The target is a PqqD family protein from Sphingomonas.

Target sequence: MPDDNPDDVIVARGGSLMEAQTGHEMVGLQIESGVCFGFNRTAYRIWQLVEQPISLERLCRVLSDEFAVDPSVCLLDVHALIDELARDGLVILSCRS

Starting nanobody binder, numbered sequentially: DVQLQESGGGSVQAGGSLTLSCTASGLISGLYVTGWYRQAPGKERELIATIYTLDATSYKDSVQGRFIITRDNTGDNTKSTVTLQMNRLKPEDTAVYYCNTRDSLTKEDTWGQGTRVTVSS

The predicted pose of the binder on its target:
């Protein structure tokens, strides 16, 4: 069973966006704040992957495989993005029990 | 120690364009989020554009489609330049513009001194 280690962080959506997809990218409006998000291919894929709750570690493994990037660099970049999206109320972070 | 240098402000006629630059030096992690804020006379400072890690972006709807935030990938992890291209400027865009850079590991914010933008009708 996973511990309450920060590496067992579960990422889930905290709110919704009004989305407009173009190819592999997306523009989304957060109505409550009037903020428009621009998600390139990588950021949009992250948004898709968190449609259902997913651990941060698993999210990064999927992305590193799909984009052929170093998993350790992927974890740092993705964690940083996820933290900022959580501050904006777009995602919610919790610990797996 | 992170230092910020802002440039590119000035006066322009309505409908014109300006490009603001924010150069950060002394970066430790290379993982940083940069936001542009503005403060018009008699108004509260507001966040108008952000560039995140992995180059996701966000914009206040009042500037969406007119302003473009980008990061320059120079390959020097201790230095970074973020630009705000401002197009189709309106008198309502008149404000002092500030950049803010947050280190994602230390959570430390660094603020620029501000650069004035004036848009004449």
């Amino acid at each position: 069973m996973p511990d309450d280690n920060p590496d067992d962080v579960i990422v889930a959506r905290g709110g919704s966006l009004m989305e407009a997809q173009t190819g592999h990218e997306m523009v989304g409006l957060q109505i409550e704040s009037g903020v428009c998000f621009g998600f390139n291919r990588t950021a949009y894929r992250i948004w898709q992957l968190v449609e259902q709750p997913i651990s941060l570690e698993r999210l990064c493994r999927v992305l590193s495989d799909e984009f052929a990037v170093d998993p350790s660099v992927c974890l740092l970049d993705v964690h940083a993005l996820i933290d900022e999206l959580a501050r904006d109320g777009l995602v919610i972070l919790s610990c797996r029990s | 120690d992170v230092q910020l240098q802002e440039s590119g402000g000035g006066s322009v006629q309505a409908g014109g364009s300006l490009t603001l630059s924010c150069t950060a030096s002394g970066l430790i992690s290379g993982l940083y989020v940069t936001g542009w804020y503005r403060q018009a006379p008699g108004k509260e400072r507001e966040l108008i554009a952000t560039i995140y890690t992995l180059d996701a972006t966000s914009y206040k709807d009042s500037v969406q489609g007119r302003f473009i935030i980008t990061r320059d990938n120079t390959g020097d992890n201790t230095k970074s330049t973020v630009t705000l291209q401002m197009n189709r400027l309106k008198p309502e865009d008149t404000a002092v513009y500030y950049c803010n850079t947050r280190d994602s590991l230390t959570k430390e914010d660094t603020w620029g001194q501000g650069t004035r933008v004036t848009v004449s009708s």

Every structure and outcome here comes from computation, and none has been measured.

## Design 1

Problem: Binder Ser58 rests against target Phe37, and binder Tyr59 forms a backbone-to-backbone hydrogen bond with target Cys36. What follows from swapping Ser58 to Thr and Tyr59 to Phe?

Solution: The pair is expected to hurt badly. The binder shifts, leaving Thr58 only grazing target Gly38, and Phe59 near target Cys36 and Gly38 without the backbone bond. Disturbed pairing with the target's strand is a likely cause, though either swap could be responsible.

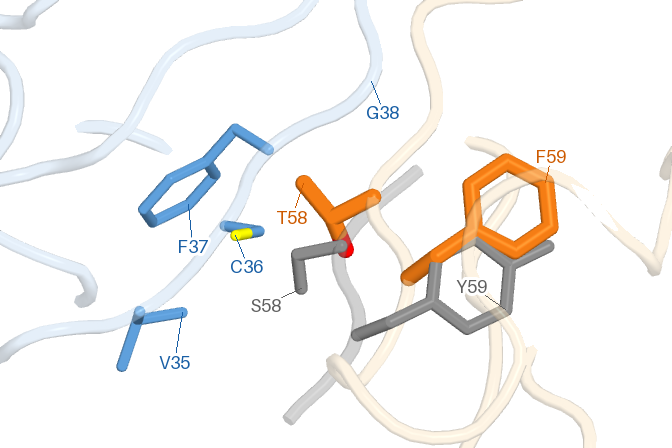
Binder Ser58 to Thr and Tyr59 to Phe beside target Val35 through Gly38, with old side chains gray, new ones orange and target residues blue. Here and below, any dashes link polar atoms that lie close in one sampled model; some don't hold up in repeat predictions, and the text doesn't count them.

## Design 2

Problem: Binder Leu54 touches target Thr42, Asp77 and Val78, while its backbone hydrogen-bonds to target Asn40. How does Leu54 to Tyr fare?

Solution: It is computed to be highly unfavorable, and no reliable bound arrangement emerges. The long, rigid ring may not fit this spot between the target's helices.

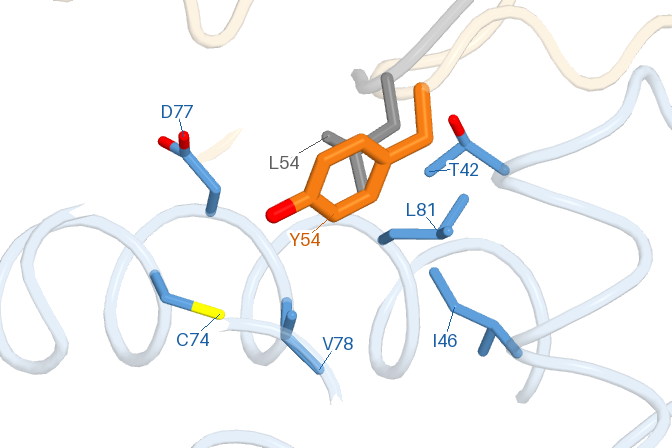
Binder Leu54 to Tyr among target Thr42, Ile46, Asp77, Val78 and Leu81.

## Design 3

Problem: Binder Gly30 has no consistent target contact. Binder Thr53 hydrogen-bonds to the target backbone at Asp77 and Leu81 and touches Ala80. What do Gly30 to Ser and Thr53 to Ile do together?

Solution: They are expected to hurt greatly, and the binder cannot be placed with confidence. Losing glycine's flexibility or threonine's hydroxyl could matter, but this design cannot separate the two.

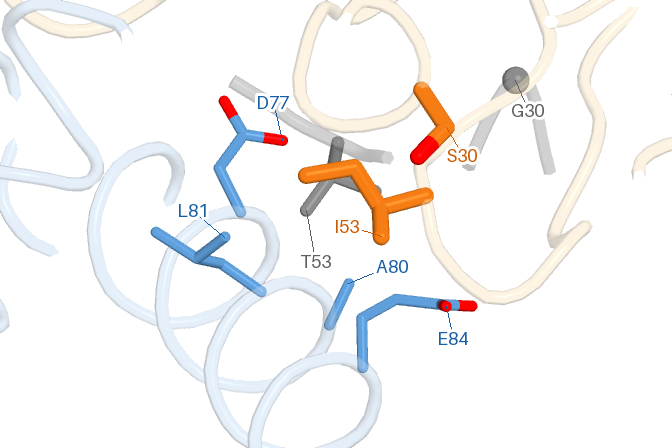
Binder Thr53 to Ile and Gly30 to Ser, with target Asp77, Ala80, Leu81 and Glu84.

## Design 4

Problem: The parent's Leu54 lies against target Thr42, Asp77 and Val78. What is the effect of Leu54 to Thr?

Solution: This swap is computed to be very unfavorable, with no dependable pose. Since both a larger and a smaller hydroxyl-bearing residue do poorly, the site probably prefers leucine's shape and nonpolar character.

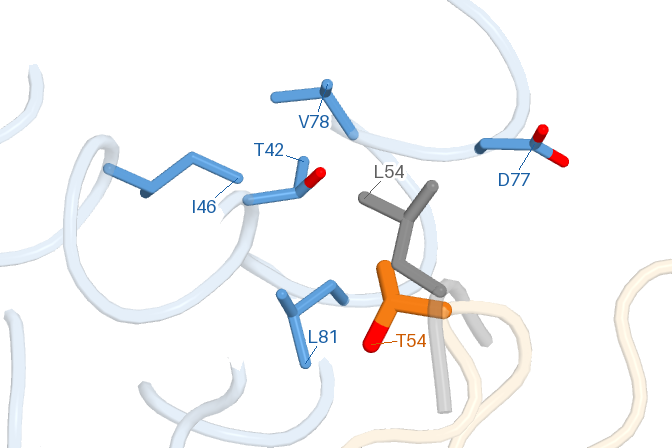
Binder Leu54 to Thr, overlaid on the parent's pose, with target Thr42, Asp77 and Val78.

## Design 5

Problem: Binder Tyr52 contacts target Leu81 and Glu84 and hydrogen-bonds to Asp88, while binder Tyr59 pairs with the backbone of target Cys36. What happens with Tyr52 to Asn and Tyr59 to Arg?

Solution: Together they are expected to hurt severely. The model gives no trustworthy complex, perhaps because the helix and strand contacts are disturbed at once.

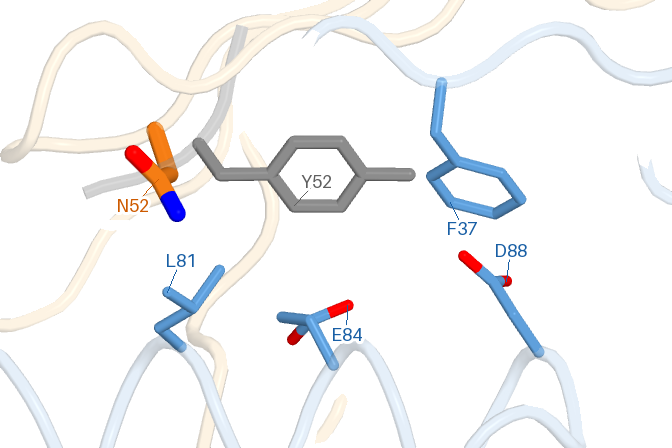
Binder Tyr52 to Asn, overlaid on the parent's pose, with target Phe37, Leu81, Glu84 and Asp88.

## Design 6

Problem: Binder Ala56 touches target Phe39. How does Ala56 to Leu compare with the parent?

Solution: The swap is expected to help, and this design becomes the parent. Leu56 keeps target Phe39 and also reaches Phe37, Ala43, Leu81 and Leu85. It probably fills a hydrophobic hollow between strand and helices that alanine leaves open. Elsewhere, binder Tyr52 gains contact with target Phe37 and binder Ser104 hydrogen-bonds to target Glu84, while binder Thr53 leaves target Ala80.

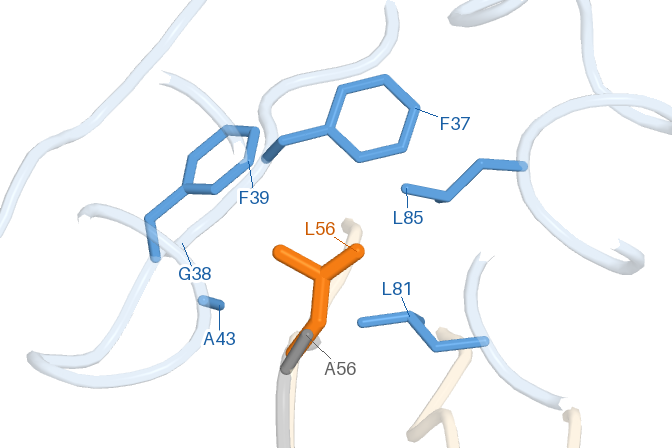
Binder Ala56 to Leu among target Phe37, Phe39, Ala43, Leu81 and Leu85.

## Design 7

Problem: Binder Leu56 sits in that hollow, and binder Ser104 touches target Ala80 and hydrogen-bonds to Glu84. What comes of Leu56 to Phe with Ser104 to Ala?

Solution: The combination is computed to be strongly unfavorable. Phe56 adds target Gly38 and Leu90 to its neighbors, while Ala104 loses the hydrogen bond and hardly reaches the target. Crowding by the ring or the lost bond may be the cost, so more contacts need not mean a better design.

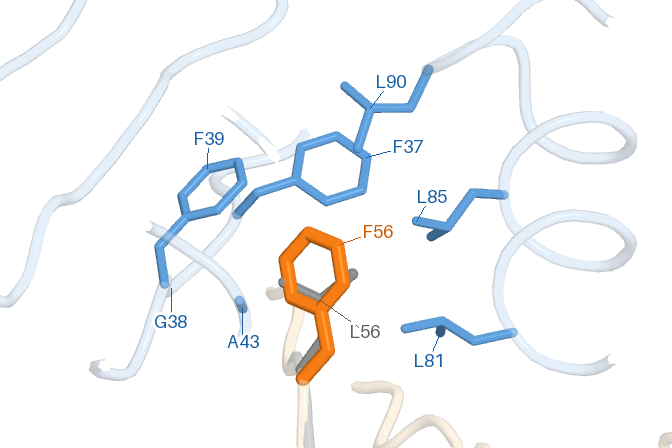
Binder Leu56 to Phe among target Phe37, Phe39, Leu81, Leu85 and Leu90.

## Design 8

Problem: Binder Tyr52 and Leu56 both touch target Phe37 and Leu81, and the tyrosine bonds to target Asp88. What about Tyr52 to Val plus Leu56 to Tyr?

Solution: These swaps are expected to hurt greatly, and no convincing pose results. Valine cannot make tyrosine's hydrogen bond, and Tyr56 may push a hydroxyl into nonpolar surroundings. Either could explain the result.

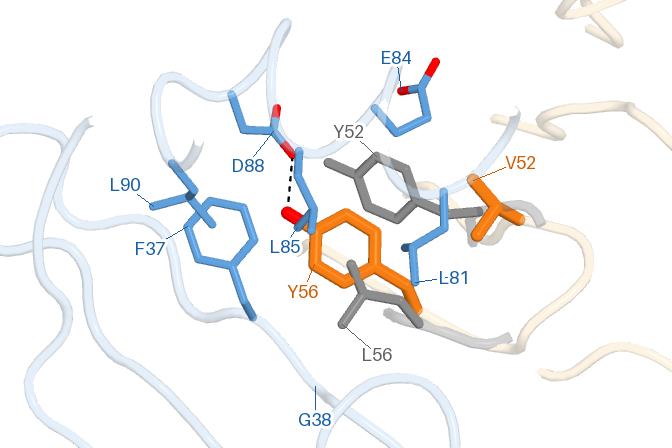
Binder Leu56 to Tyr and Tyr52 to Val, with target Phe37, Leu81, Leu85 and Asp88.

## Design 9

Problem: Binder Ser104 meets target Ala80 and hydrogen-bonds to Glu84. What does Ser104 to Thr do?

Solution: The computed effect is about neutral, so the parent stays. Thr104 touches both target residues without the hydrogen bond, and binder Lys107 gains a salt bridge to target Glu84. These changes may offset each other.

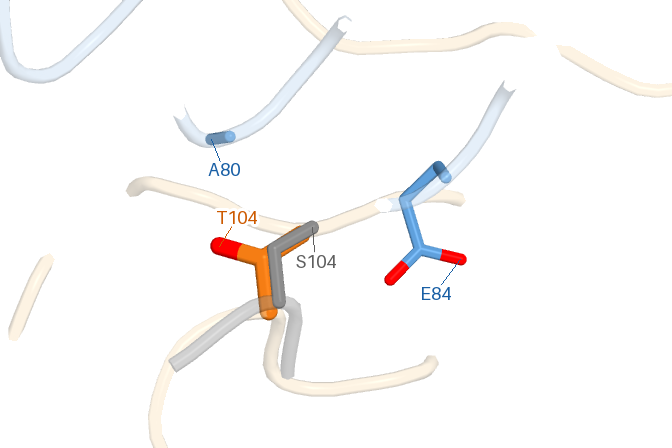
Binder Ser104 to Thr beside target Ala80 and Glu84.

## Design 10

Problem: Binder Leu31 lies across target Leu76, Asp77 and Ala80. How does Leu31 to Ala fare?

Solution: It is expected to make little difference and is not kept. Ala31 only brushes target Ala80, while binder Leu105 picks up target Leu76. The original packing appears dispensable or replaceable.

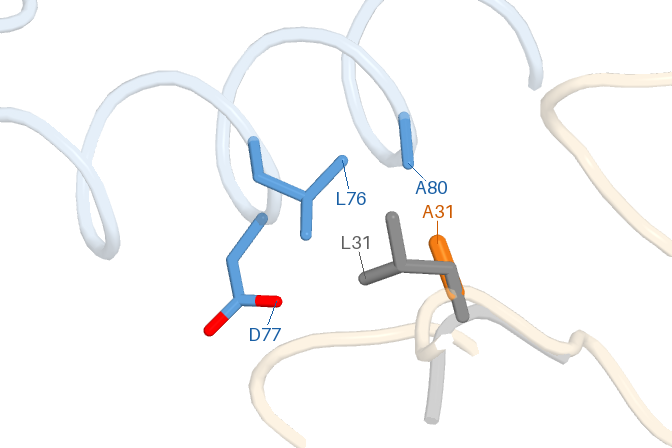
Binder Leu31 to Ala beside target Leu76, Asp77 and Ala80.

## Design 11

Problem: Binder Thr57 hydrogen-bonds to the backbone of target Gly38 through both its backbone and its side chain. What follows from Thr57 to Ser?

Solution: Serine is computed to be unfavorable. Only the bond between backbones survives, which suggests that threonine's methyl group helps orient the hydroxyl or steady the strand.

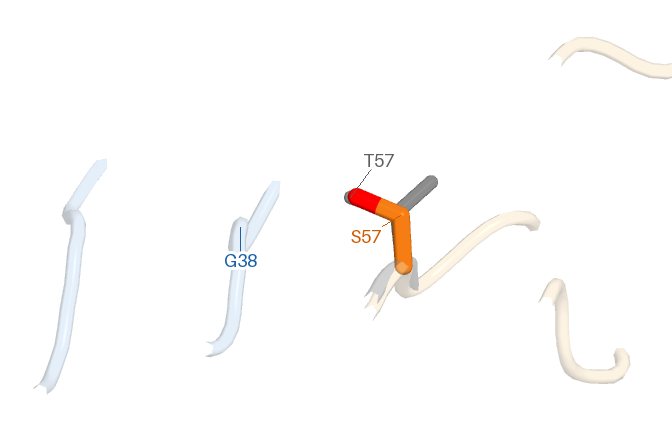
Binder Thr57 to Ser beside target Gly38.

## Design 12

Problem: Binder Leu31 contacts target Leu76, Asp77 and Ala80, and binder Ser58 contacts target Phe37. What results from Leu31 to Ala with Ser58 to Val?

Solution: The pair is expected to hurt badly. Ala31 again makes little contact, Val58 touches target Val35 and Phe37, and binder Tyr52 loses target Phe37. Because Leu31 to Ala is neutral alone, valine is the likelier cause. Like threonine in Design 1, it branches close to the backbone, where room may be limited.

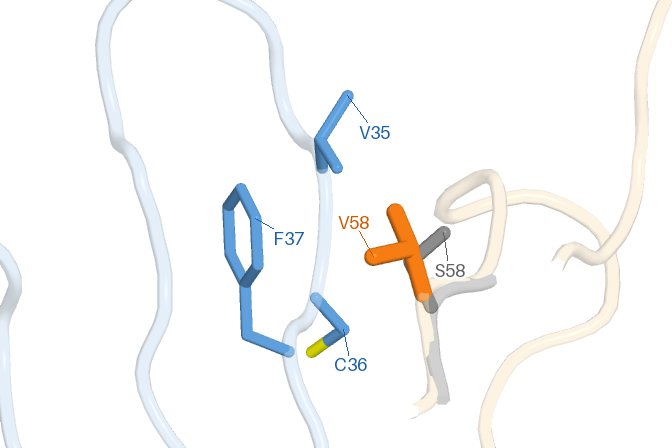
Binder Ser58 to Val beside target Val35, Cys36 and Phe37.

## Design 13

Problem: Binder Tyr52 touches target Phe37, Leu81 and Glu84 and bonds to Asp88, while binder Thr57 bonds to target Gly38. How do Tyr52 to His and Thr57 to Lys perform?

Solution: They are computed to be highly unfavorable, leaving the binder's placement uncertain. Histidine may fall short of target Asp88, and lysine lacks threonine's hydroxyl, but neither effect is isolated.

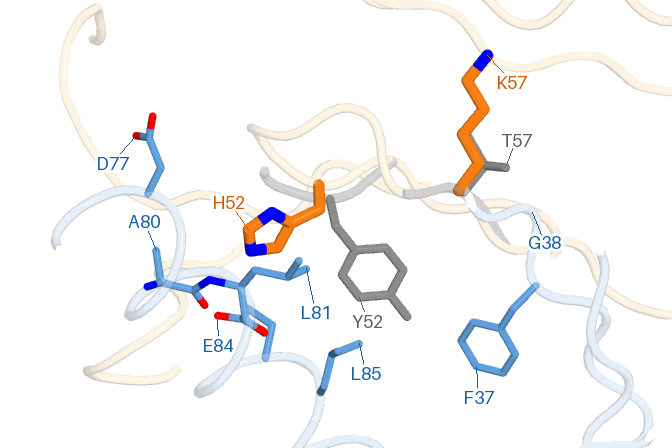
Binder Tyr52 to His and Thr57 to Lys, overlaid on the parent's pose, with target Phe37, Gly38, Leu81 and Glu84.

## Design 14

Problem: Binder Leu56 contacts target Phe37, Phe39, Ala43, Leu81 and Leu85, and binder Ser104 bonds to target Glu84. What happens with Leu56 to Ile and Ser104 to Val?

Solution: This combination is expected to hurt severely. Ile56 misses target Phe37, and Val104 touches target Ala80 and Glu84 without a hydrogen bond. Binder Thr53 loses its bond to target Leu81, and binder Leu54 leaves target Asp77 and Val78. Isoleucine's branching may displace the loop, although valine could contribute.

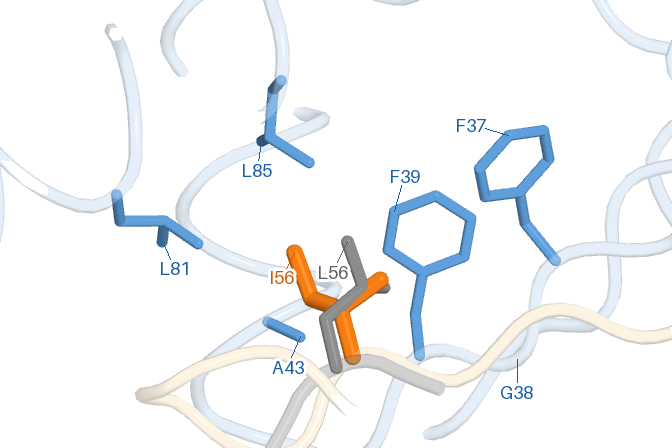
Binder Leu56 to Ile among target Phe37, Phe39, Ala43, Leu81 and Leu85.

## Design 15

Problem: Binder Leu31 covers target Leu76, Asp77 and Ala80, while binder Tyr52 reaches target Phe37, Leu81, Glu84 and Asp88. What do Leu31 to Tyr and Tyr52 to Asn bring?

Solution: The result is computed to be very unfavorable. Tyr31 hydrogen-bonds to target Asp77 and touches Ala80 and Leu81, but Asn52 makes only a hydrogen bond to target Glu84. Binder Thr53 and Leu54 also lose contacts. The new bonds probably cannot replace the ring at position 52.

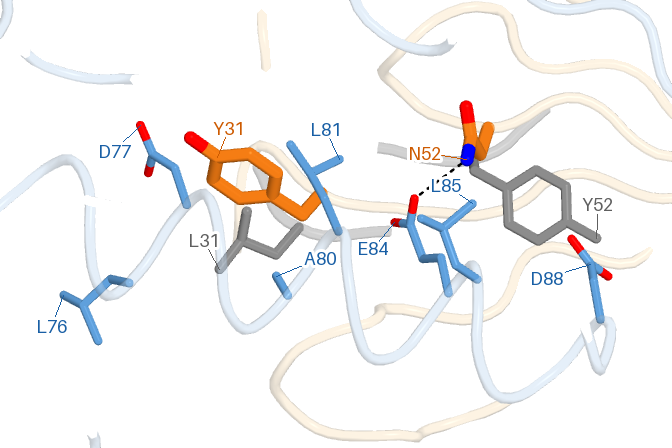
Binder Leu31 to Tyr and Tyr52 to Asn, with target Asp77, Ala80, Leu81, Glu84 and Asp88.

## Design 16

Problem: Binder Tyr52 lies against target Phe37, Leu81 and Glu84 and bonds to Asp88. What is the effect of Tyr52 to Ser alone?

Solution: It is expected to hurt greatly, and no reliable pose is found. This isolates position 52 and suggests that its hydroxyl needs the reach and packing of the ring, consistent with the earlier swaps there.

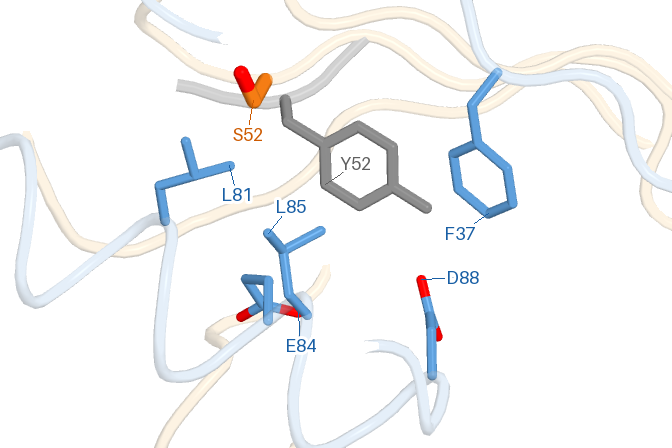
Binder Tyr52 to Ser, overlaid on the parent's pose, with target Phe37, Leu81, Glu84 and Asp88.

## Design 17

Problem: Binder Thr53 hydrogen-bonds to the target backbone at Asp77 and Leu81, and binder Ser58 touches target Phe37. How do Thr53 to Ile and Ser58 to Ala fare?

Solution: The pair is computed to be favorable, and both swaps are kept. Ile53 trades the hydrogen bonds for packing against target Ala80 and Leu81, while Ala58 stays on target Phe37. Binder Tyr52, Leu54 and Leu56 lose contact with target Phe37, Val78 and Leu81, respectively. Nonpolar side chains may suit these surfaces better, but neither swap can be credited alone. Ile53 also appears in Design 3, so the opposite outcome there may reflect Ser30 or the absence of Leu56 and Ala58 from that binder.

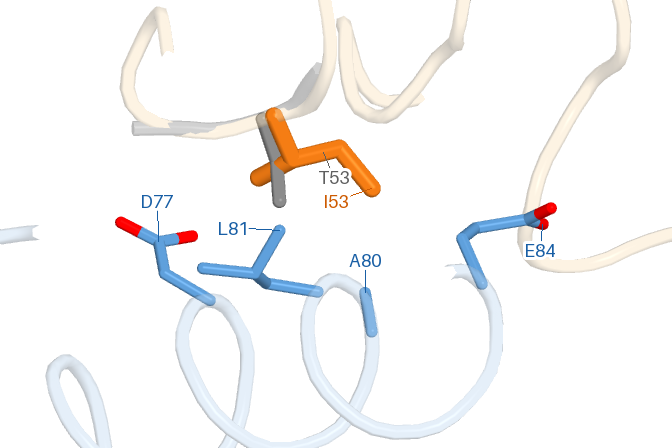
Binder Thr53 to Ile beside target Asp77, Ala80, Leu81 and Glu84.

## The resulting binder

Design 17 is the best overall. It carries Thr53 to Ile, Ala56 to Leu and Ser58 to Ala, and is computed to be far more favorable than the start, with a confidently modelled interface.

Final sequence: DVQLQESGGGSVQAGGSLTLSCTASGLISGLYVTGWYRQAPGKERELIATIYILDLTAYKDSVQGRFIITRDNTGDNTKSTVTLQMNRLKPEDTAVYYCNTRDSLTKEDTWGQGTRVTVSS

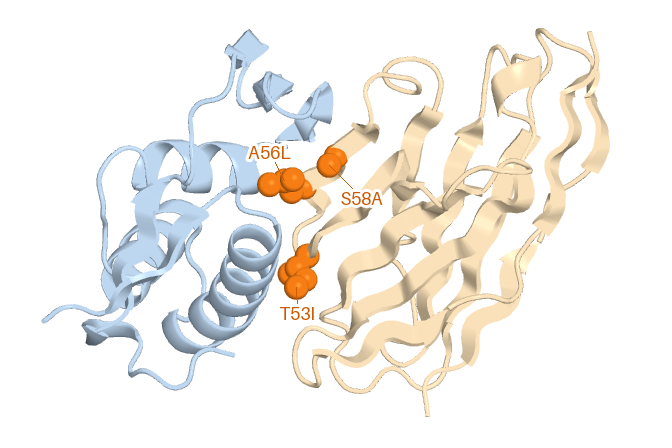
The final complex, with the target pale blue, the binder pale orange, and binder Ile53, Leu56 and Ala58 as orange spheres.

## What this target wants

The predictions favor a binder whose CDR2 spans the target's strand and helices. Binder Thr57, Tyr59 and framework Asp61 pair backbones with target Gly38, Cys36 and Gly34, with threonine preferred over serine at 57. On the helical side, they favor tyrosine at binder position 52, bonding to target Asp88, and leucines at 54 and 56, the latter against target Phe39, Ala43 and Leu85. Nonpolar Ile53 and small Ala58 are favored together in the binder. Binder Arg102 and Ser104 add polar contacts to target Glu84.

Alanine at binder position 31 and threonine at 104 each appear tolerated. The predictions argue against shortening binder Tyr52, placing tyrosine or threonine at 54, and probably valine or threonine at 58. Aromatic residues and isoleucine at 56 also look risky, though each appears only alongside another swap.